# Tuning a minibinder against a HotDog ACOT-type protein

The target was a HotDog ACOT-type domain-containing protein from Bacteroidota.

Target sequence, possibly a single domain of the protein: MKLINKKICMGKDIGIHGNMFGGILMAWIDEAAAAFATEYCHTPNMITLKVGELLFKKPIKTGNHIRLYGEVAHLGNTSITLNIEVRKYNVYSGEEMVVCTTSITFVRIDDDGNPTGIGESIRAKHERLISEGNAAIN

Starting minibinder sequence: EKTFLVKVFKDGKLIVSFLLVVKSDEAAFKTLAFFDPEIGEKLRKDINKPVKVEVGNFTVEVYPLSS

Structure prediction before any mutation:
Amino acid sequence: MKLINKKICMGKDIGIHGNMFGGILMAWIDEAAAAFATEYCHTPNMITLKVGELLFKKPIKTGNHIRLYGEVAHLGNTSITLNIEVRKYNVYSGEEMVVCTTSITFVRIDDDGNPTGIGESIRAKHERLISEGNAAIN
Amino acid sequence: EKTFLVKVFKDGKLIVSFLLVVKSDEAAFKTLAFFDPEIGEKLRKDINKPVKVEVGNFTVEVYPLSS
């Protein structure tokens, strides 16, 4: 997986019970994943289609350093699906712990908002990266 | 397969909107409870009824879509 963003959980990100609010975490995931997907597909014209089951393993507290990781799970005709890991990063040891996982799918859209093909050049890049062990095929 | 439209607001402003797609009702309840336990509780009573909860300065709206 590639590091796609870094955040620090701040007081403004905390919900009830002193833990990071899941809605803020999902917003972080969507933003980082969108940046990765649009860069991977060489187009800004993508929208979030769907999010799979979110697996929340550990709470996040104020001051926790958060790293978001992503990889391409599947490249469809009009869509790209990413696997996402959210990790706590220990600034003293450099060790990381996975605290949340999910999948998120983006669709390329045309000027009318309809799904449109991602393109053969992006598919060729994806297949080359898979042969080099950098992305998963589904 | 179950699909829900989820919208999250902070201080009245939309910060994220997405379709949650899960394989079962239980996966939906577990995932949505992370936003707030009340969402899962309300959906268990009626999986097809929209839910709106307020959590401090956040609002979560969940709209079940046709299965």

Every structure and binding outcome described here was predicted by computation, and none was measured.

## Trial 1: V16D+V21T

Both substitutions fell in binder strand 2. Val16 rested against target Met26, Ala27 and Asp30, while Val21 touched target Lys50 and shared a backbone hydrogen bond with target Val51.

Predicted affinity fell sharply, and the variant could not be placed reliably. Putting a carboxylate beside target Asp30 may have caused repulsion, although the effects of the two substitutions could not be separated. The starting design remained the parent sequence.

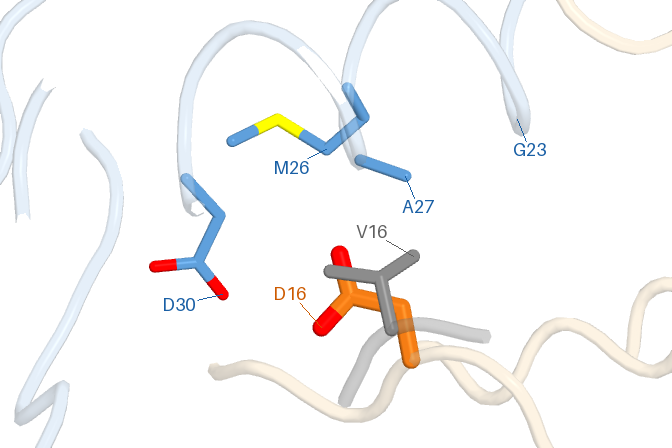
V16D beside target Gly23, Met26, Ala27 and Asp30, with the old side chain in gray, the new one in orange and target residues in blue. Each close-up shows one of several predicted models, with close polar atoms joined by dashes; the description keeps to bonds found in a majority of the models.

## Trial 2: F58V

Valine replaced Phe58 in binder strand 4, whose ring lay against target Phe21 and Ile24. The variant ranked lower, and its position on the target was uncertain. Valine is hydrophobic but was probably too short to cover this patch.

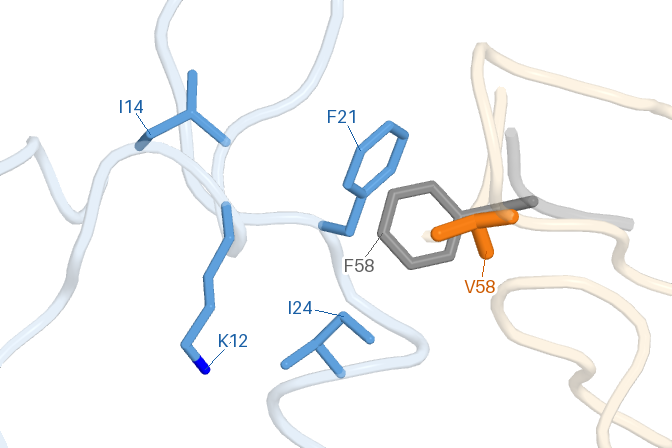
F58V with target Lys12, Ile14, Phe21 and Ile24.

## Trial 3: T31F

Thr31, in binder helix 1, touched target Leu54 and hydrogen-bonded to its backbone. Changing it to phenylalanine was predicted to be deleterious. No dependable binding geometry emerged. The hydroxyl was gone, and the large ring may have crowded a site suited to a compact residue.

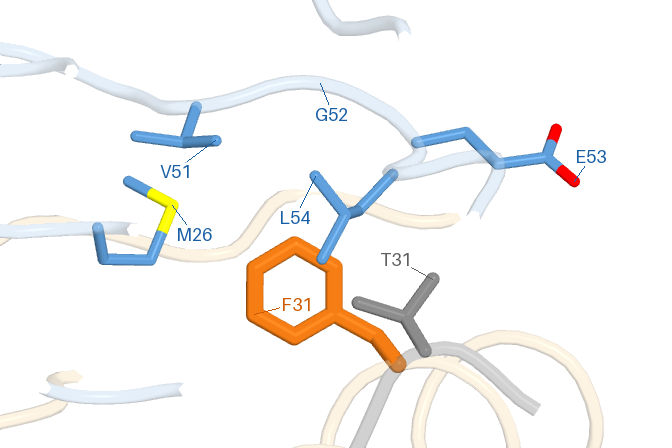
T31F near target Met26, Val51, Glu53 and Leu54.

## Trial 4: F35T

Further along binder helix 1, threonine replaced Phe35, which covered target Gly22, Gly23, Met26 and Leu54. Predicted affinity was lower.

Thr35 reached only target Phe21. Binder Val8 also lost target Phe21, and binder Val16 lost target Met26. Glycines leave backbone exposed for a flat ring to lie on, and a small polar residue likely covered that surface poorly.

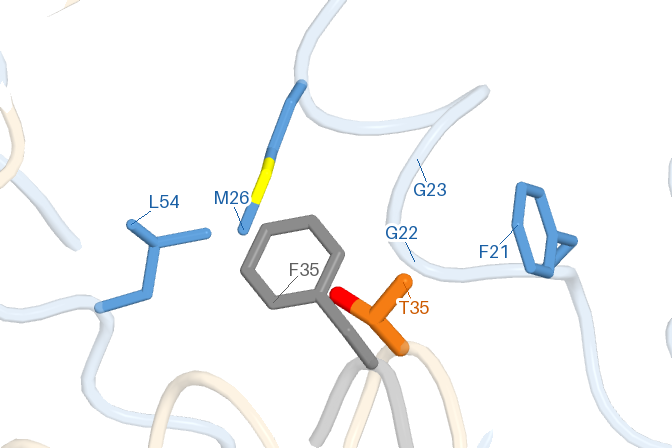
F35T with target Phe21, Gly22, Gly23, Met26 and Leu54.

## Trial 5: T31K

Lysine took the place of binder Thr31, the hydrogen-bonding neighbor of target Leu54. This design ranked far lower and had no well-defined bound arrangement. A long, charged side chain was presumably hard to accommodate against leucine, since burying a charge means stripping away its water.

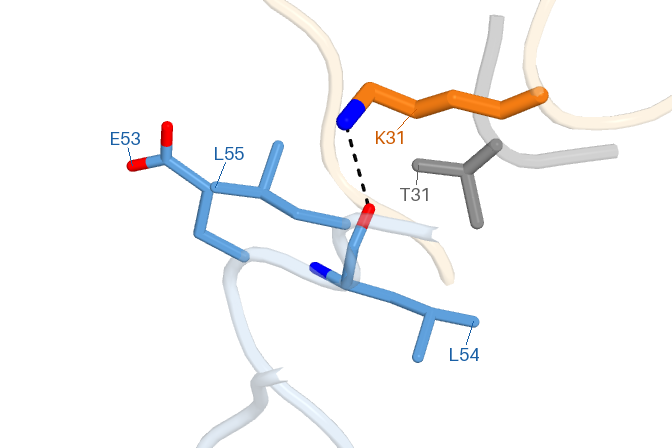
T31K beside target Glu53, Leu54 and Leu55.

## Trial 6: F58M

Binder Phe58, seated on target Phe21 and Ile24, became methionine. The substitution was predicted to be neutral and was not kept.

Met58 preserved both contacts, although binder Val8 and Val55 lost target Phe21 and binder Val22 lost target Glu53. Together with the valine result, this suggested that hydrophobic reach mattered more here than aromaticity.

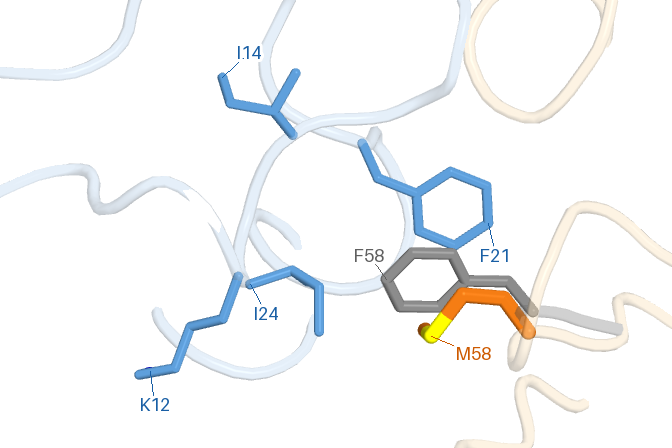
F58M with target Lys12, Ile14, Phe21 and Ile24.

## Trial 7: F34M+F35H

Adjacent rings in binder helix 1 changed together: Phe34, which touched target Phe56, and Phe35, which lay over target Gly22, Gly23, Met26 and Leu54.

Predicted affinity fell, and the modelled complex was too uncertain to interpret. Histidine's polarity may have suited the surface poorly, but methionine could also have contributed.

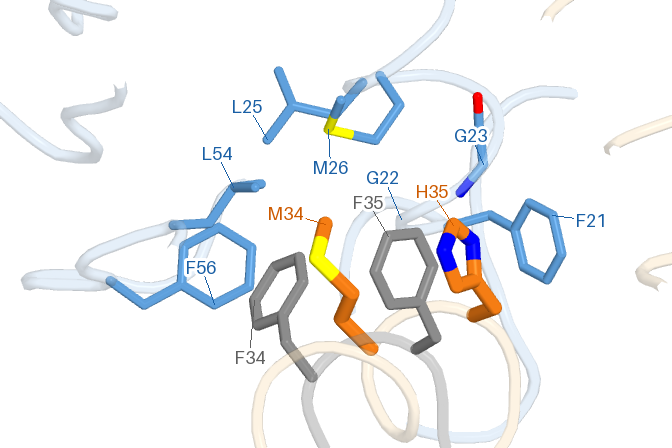
F34M+F35H among target Gly22, Gly23, Met26, Leu54 and Phe56.

## Trial 8: K10V+F34Y

Lys10, in binder strand 1, only grazed target Lys12 and Ile24, while binder Phe34 met target Phe56. With valine and tyrosine in their respective places, the design ranked about the same, and the parent sequence was retained.

Tyr34 kept target Phe56 and added Gly22 and Leu25, whereas Val10 merely brushed target Ile24. Binder Ile15 gained target Ala27, but binder Val16 and Val55 lost target Met26 and Phe21, respectively. Gains and losses may have cancelled.

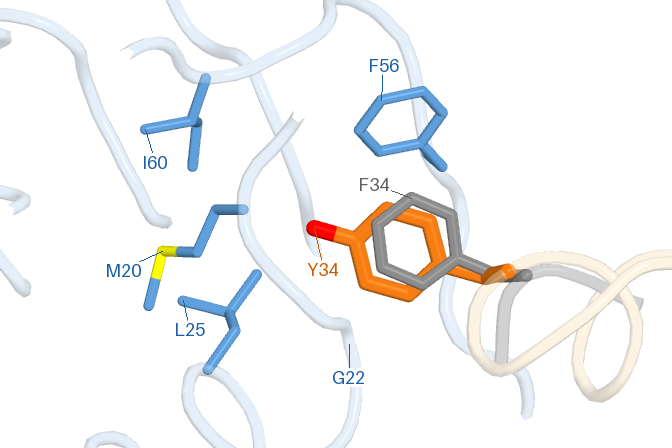
F34Y with target Met20, Gly22, Leu25, Phe56 and Ile60.

## Trial 9: F34W+N57K

Tryptophan replaced binder Phe34, next to target Phe56, and lysine replaced Asn57, a binder loop residue with no persistent target contact. Predicted affinity rose, and this variant became the parent sequence.

Trp34 nestled against target Leu25, Leu54, Phe56 and Cys100, and its backbone hydrogen-bonded to that of target Gly22. Binder Phe35 traded target Met26 for Phe21, while Lys57 found no stable partner. The larger ring plausibly filled a hydrophobic recess more completely, but neither substitution was tested alone.

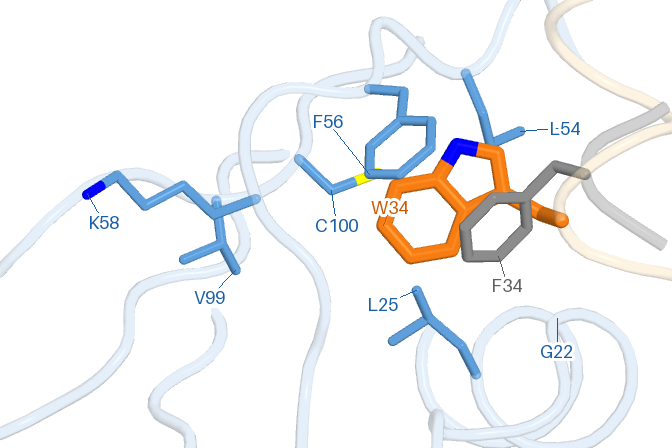
F34W among target Gly22, Leu25, Leu54, Phe56 and Cys100.

## Trial 10: F58Y

This substitution added a hydroxyl to binder Phe58, still resting on target Phe21 and Ile24. The variant ranked lower than the new parent sequence.

Tyr58 kept both contacts and formed a hydrogen bond to the backbone of target Lys12, so the contacts alone did not explain the decline. Possibly the bond failed to repay the cost of taking the hydroxyl out of water.

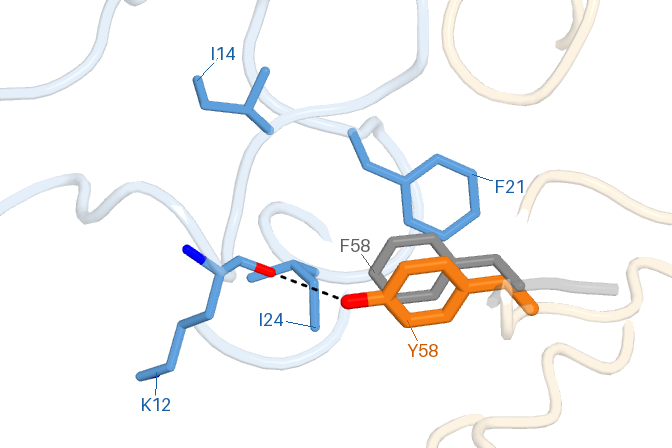
F58Y beside target Lys12, Ile14, Phe21 and Ile24.

## Trial 11: F58V

Valine again replaced binder Phe58 against target Phe21 and Ile24, now in a design carrying F34W+N57K. Predicted affinity was much lower, with no trustworthy placement of the binder. The inherited substitutions apparently did not relieve the need for a long hydrophobic side chain here.

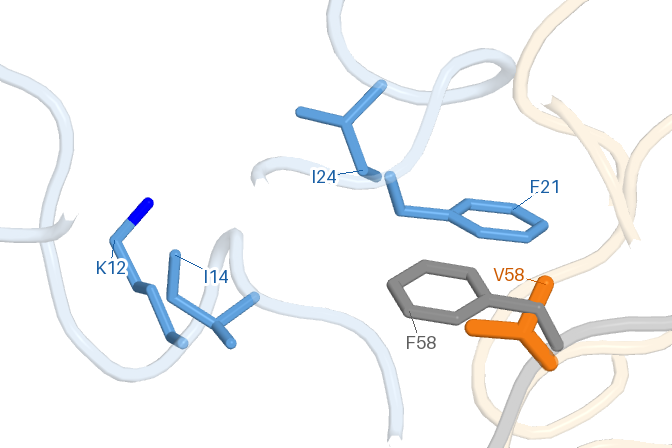
F58V near target Lys12, Ile14, Phe21 and Ile24.

## Trial 12: V22E+V60K

Charged residues replaced Val22 in binder strand 2, which touched target Glu53, and Val60 in binder strand 4, which touched target Phe21. The pair was predicted to be strongly deleterious.

The binding geometry was unresolved. Glutamate may have repelled target Glu53, lysine may have disrupted the nonpolar packing around target Phe21, or both.

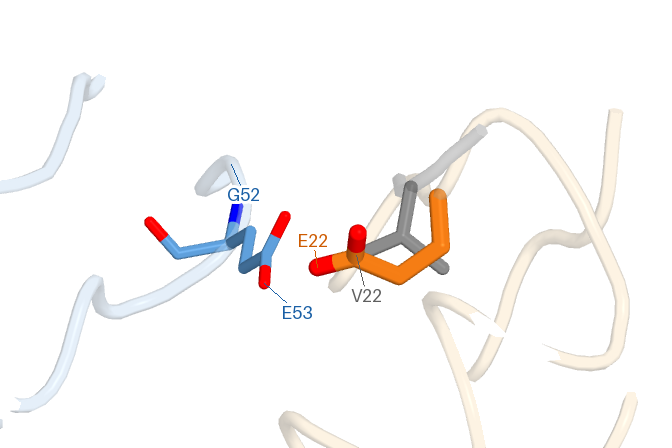
V22E, laid onto the parent design's pose, with target Gly52 and Glu53.

## Trial 13: V8S

Serine replaced Val8 in binder strand 1, which contacted target Phe21 and Gly23. The design ranked higher and was carried forward as the parent sequence.

Ser8 retained only target Phe21. Elsewhere, binder Ile15 gained target Ile24, binder Lys57 reached target Lys12, and binder Val16 exchanged target Asp30 for Gly23. A smaller side chain may have let the sheet settle more comfortably against the target helix.

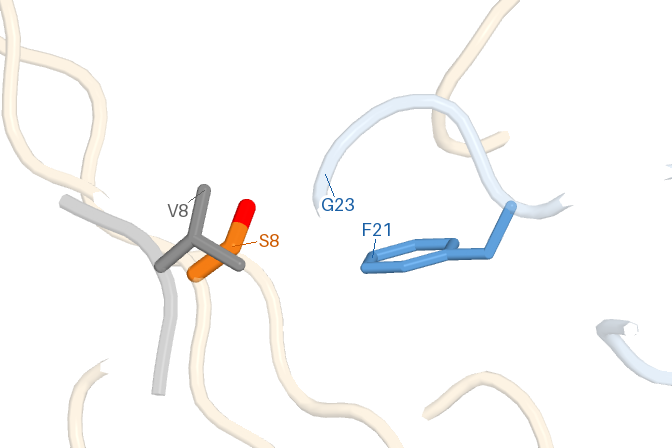
V8S beside target Phe21 and Gly23.

## Trial 14: D25E

Asp25, in binder helix 1, had no consistent contact with the target. Lengthening it to glutamate was predicted to be beneficial, and the substitution joined the parent sequence.

Glu25 made no lasting contact either. Binder Ile15 gained target Gly23, binder Lys10 approached the like-charged target Lys12, and binder Lys57 lost a hydrogen bond to that lysine's backbone. These shifts offered no clear explanation for the gain.

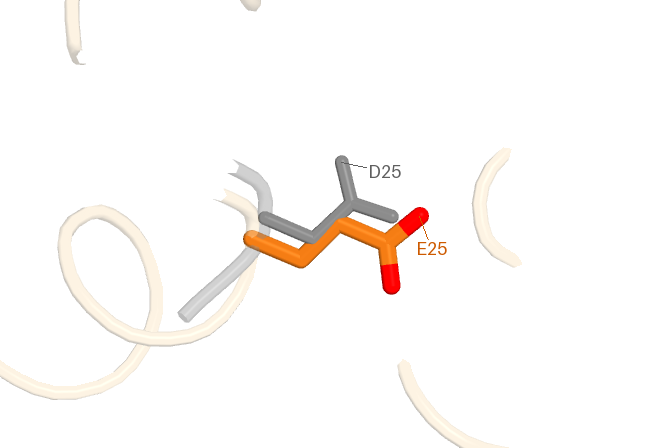
D25E, with no target residue near enough to be drawn.

## Trial 15: T31S+F58W

Binder Thr31, which touched and hydrogen-bonded to target Leu54, shrank to serine, while binder Phe58, on target Phe21 and Ile24, grew to tryptophan. Predicted affinity fell steeply.

Both positions kept their contacts, and Trp58 added target Ile14 and Gly15, hydrogen-bonding to the Ile14 backbone. Among other shifts, binder Trp34 gained target Pro59 but lost Leu54 and Cys100. The pair may have eased Trp34 out of its recess, at a cost the new contacts could not offset.

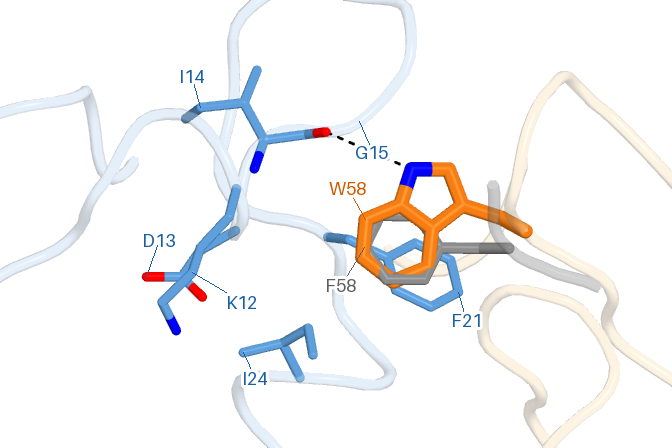
F58W among target Ile14, Gly15, Phe21 and Ile24.

## Trial 16: W34S

Serine replaced binder Trp34, which contacted target Leu25, Leu54, Phe56 and Cys100 and shared a backbone hydrogen bond with target Gly22. This variant ranked lower.

Ser34 retained only target Phe56, and binder Ile15 lost target Gly23. The result supported a role for bulk at binder position 34, though it did not establish that tryptophan alone outperformed phenylalanine.

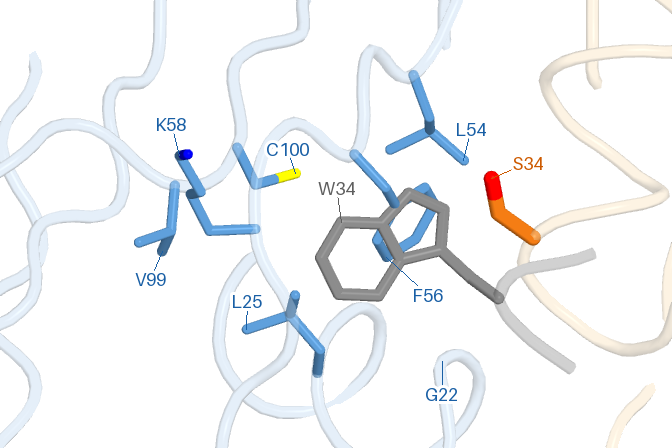
W34S with target Gly22, Leu25, Leu54, Phe56 and Cys100.

## Trial 17: V21I+T31I

Isoleucine replaced both binder Val21, which engaged target Lys50 and Val51, and binder Thr31, hydrogen-bonded to target Leu54. Predicted affinity was essentially unchanged, and neither substitution was kept.

Ile21 preserved valine's interactions. Ile31 gave up the hydrogen bond but touched target Leu54 and Phe56. Binder Leu20 and Trp34 gained contacts, while binder Ile15, Val22 and Ala27 lost some. A compact, branched residue at position 31 may have compensated for the missing bond through packing.

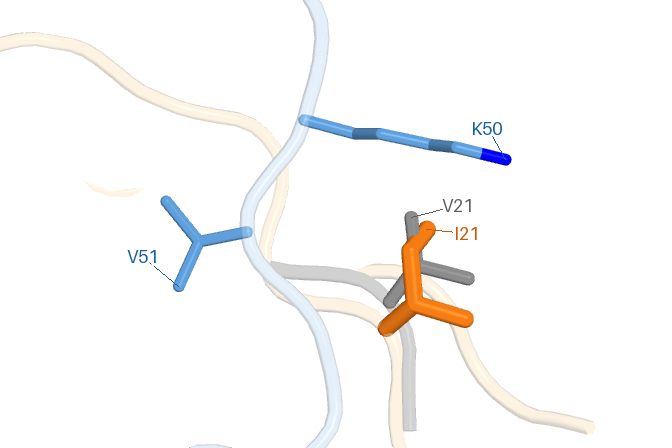
V21I beside target Lys50 and Val51.

## Trial 18: F35Y

Binder Phe35, by now lying on target Phe21, Gly22 and Gly23, became tyrosine. The substitution was predicted to be deleterious.

Tyr35 touched the same residues, but binder Ile15 and Val16 both lost target Gly23, even as contacts formed with target Lys12, Asp13 and Asp30. The hydroxyl may have fitted poorly and displaced the neighboring binder strand.

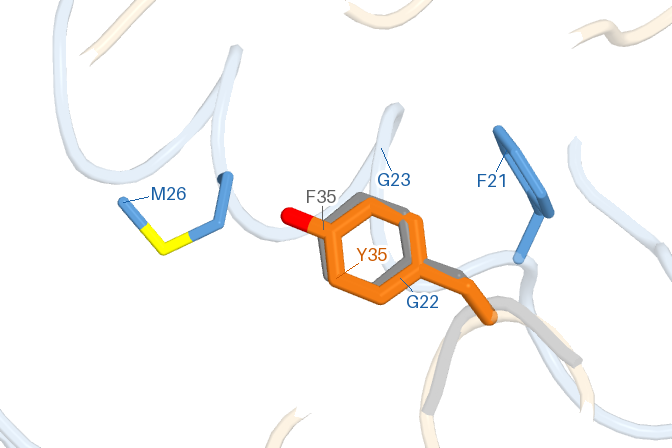
F35Y with target Phe21, Gly22, Gly23 and Met26.

## Trial 19: L20H

Histidine replaced Leu20 in binder strand 2, which made only glancing contact with target Val51, Gly52 and Glu53. The design ranked far lower than the parent sequence.

His20 skimmed those residues and target Leu54. Binder Ile15, Val22 and Val55 lost target Gly23, Glu53 and Phe21, respectively. Such scattered losses suggested that leucine helped support the binder's own shape.

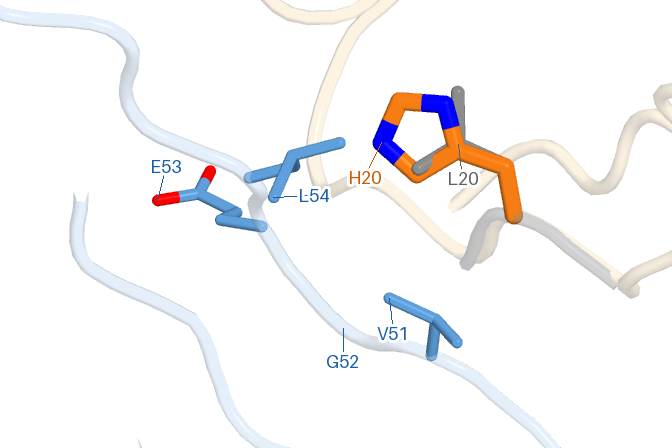
L20H near target Val51, Gly52, Glu53 and Leu54.

## The final design

The best design came from trial 14 and carried V8S+D25E+F34W+N57K. It ranked far higher than the starting design, and its interface was predicted with confidence.

Final sequence: EKTFLVKSFKDGKLIVSFLLVVKSEEAAFKTLAWFDPEIGEKLRKDINKPVKVEVGKFTVEVYPLSS

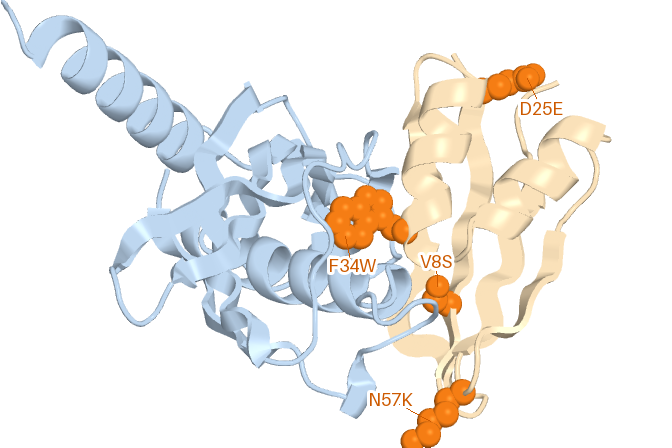
The final complex, with the target in pale blue, the binder in pale orange and side chains that differ from the start as orange spheres.

## What this target wants from a binder

The predictions favored backbone pairing supported by hydrophobic packing. Binder Leu19 and Val21 hydrogen-bonded to the backbone of target Val51, while binder Ile15, Val16 and Phe18 covered the target helix between Gly23 and Ala27.

In binder helix 1, the favored residues were a large aromatic at position 34, facing target Leu25, Leu54, Phe56 and Cys100, and phenylalanine at 35, over target Gly22 and Gly23. Binder position 31 suited threonine and tolerated isoleucine alongside V21I. Around target Phe21, the best design used small Ser8 and nonpolar Val55, Phe58 and Val60, with methionine a neutral alternative at 58 in the starting design. Glutamate at binder position 25 was favored for unclear reasons.

The predictions disfavored phenylalanine or lysine at binder position 31, serine at 34, threonine or tyrosine at 35, valine or tyrosine at 58, and histidine at 20. Charges at binder positions 16, 22 and 60 also looked risky, though they were tried only in paired substitutions. Overall, well-fitted nonpolar side chains appeared to serve predicted affinity better than extra hydrogen bonds did.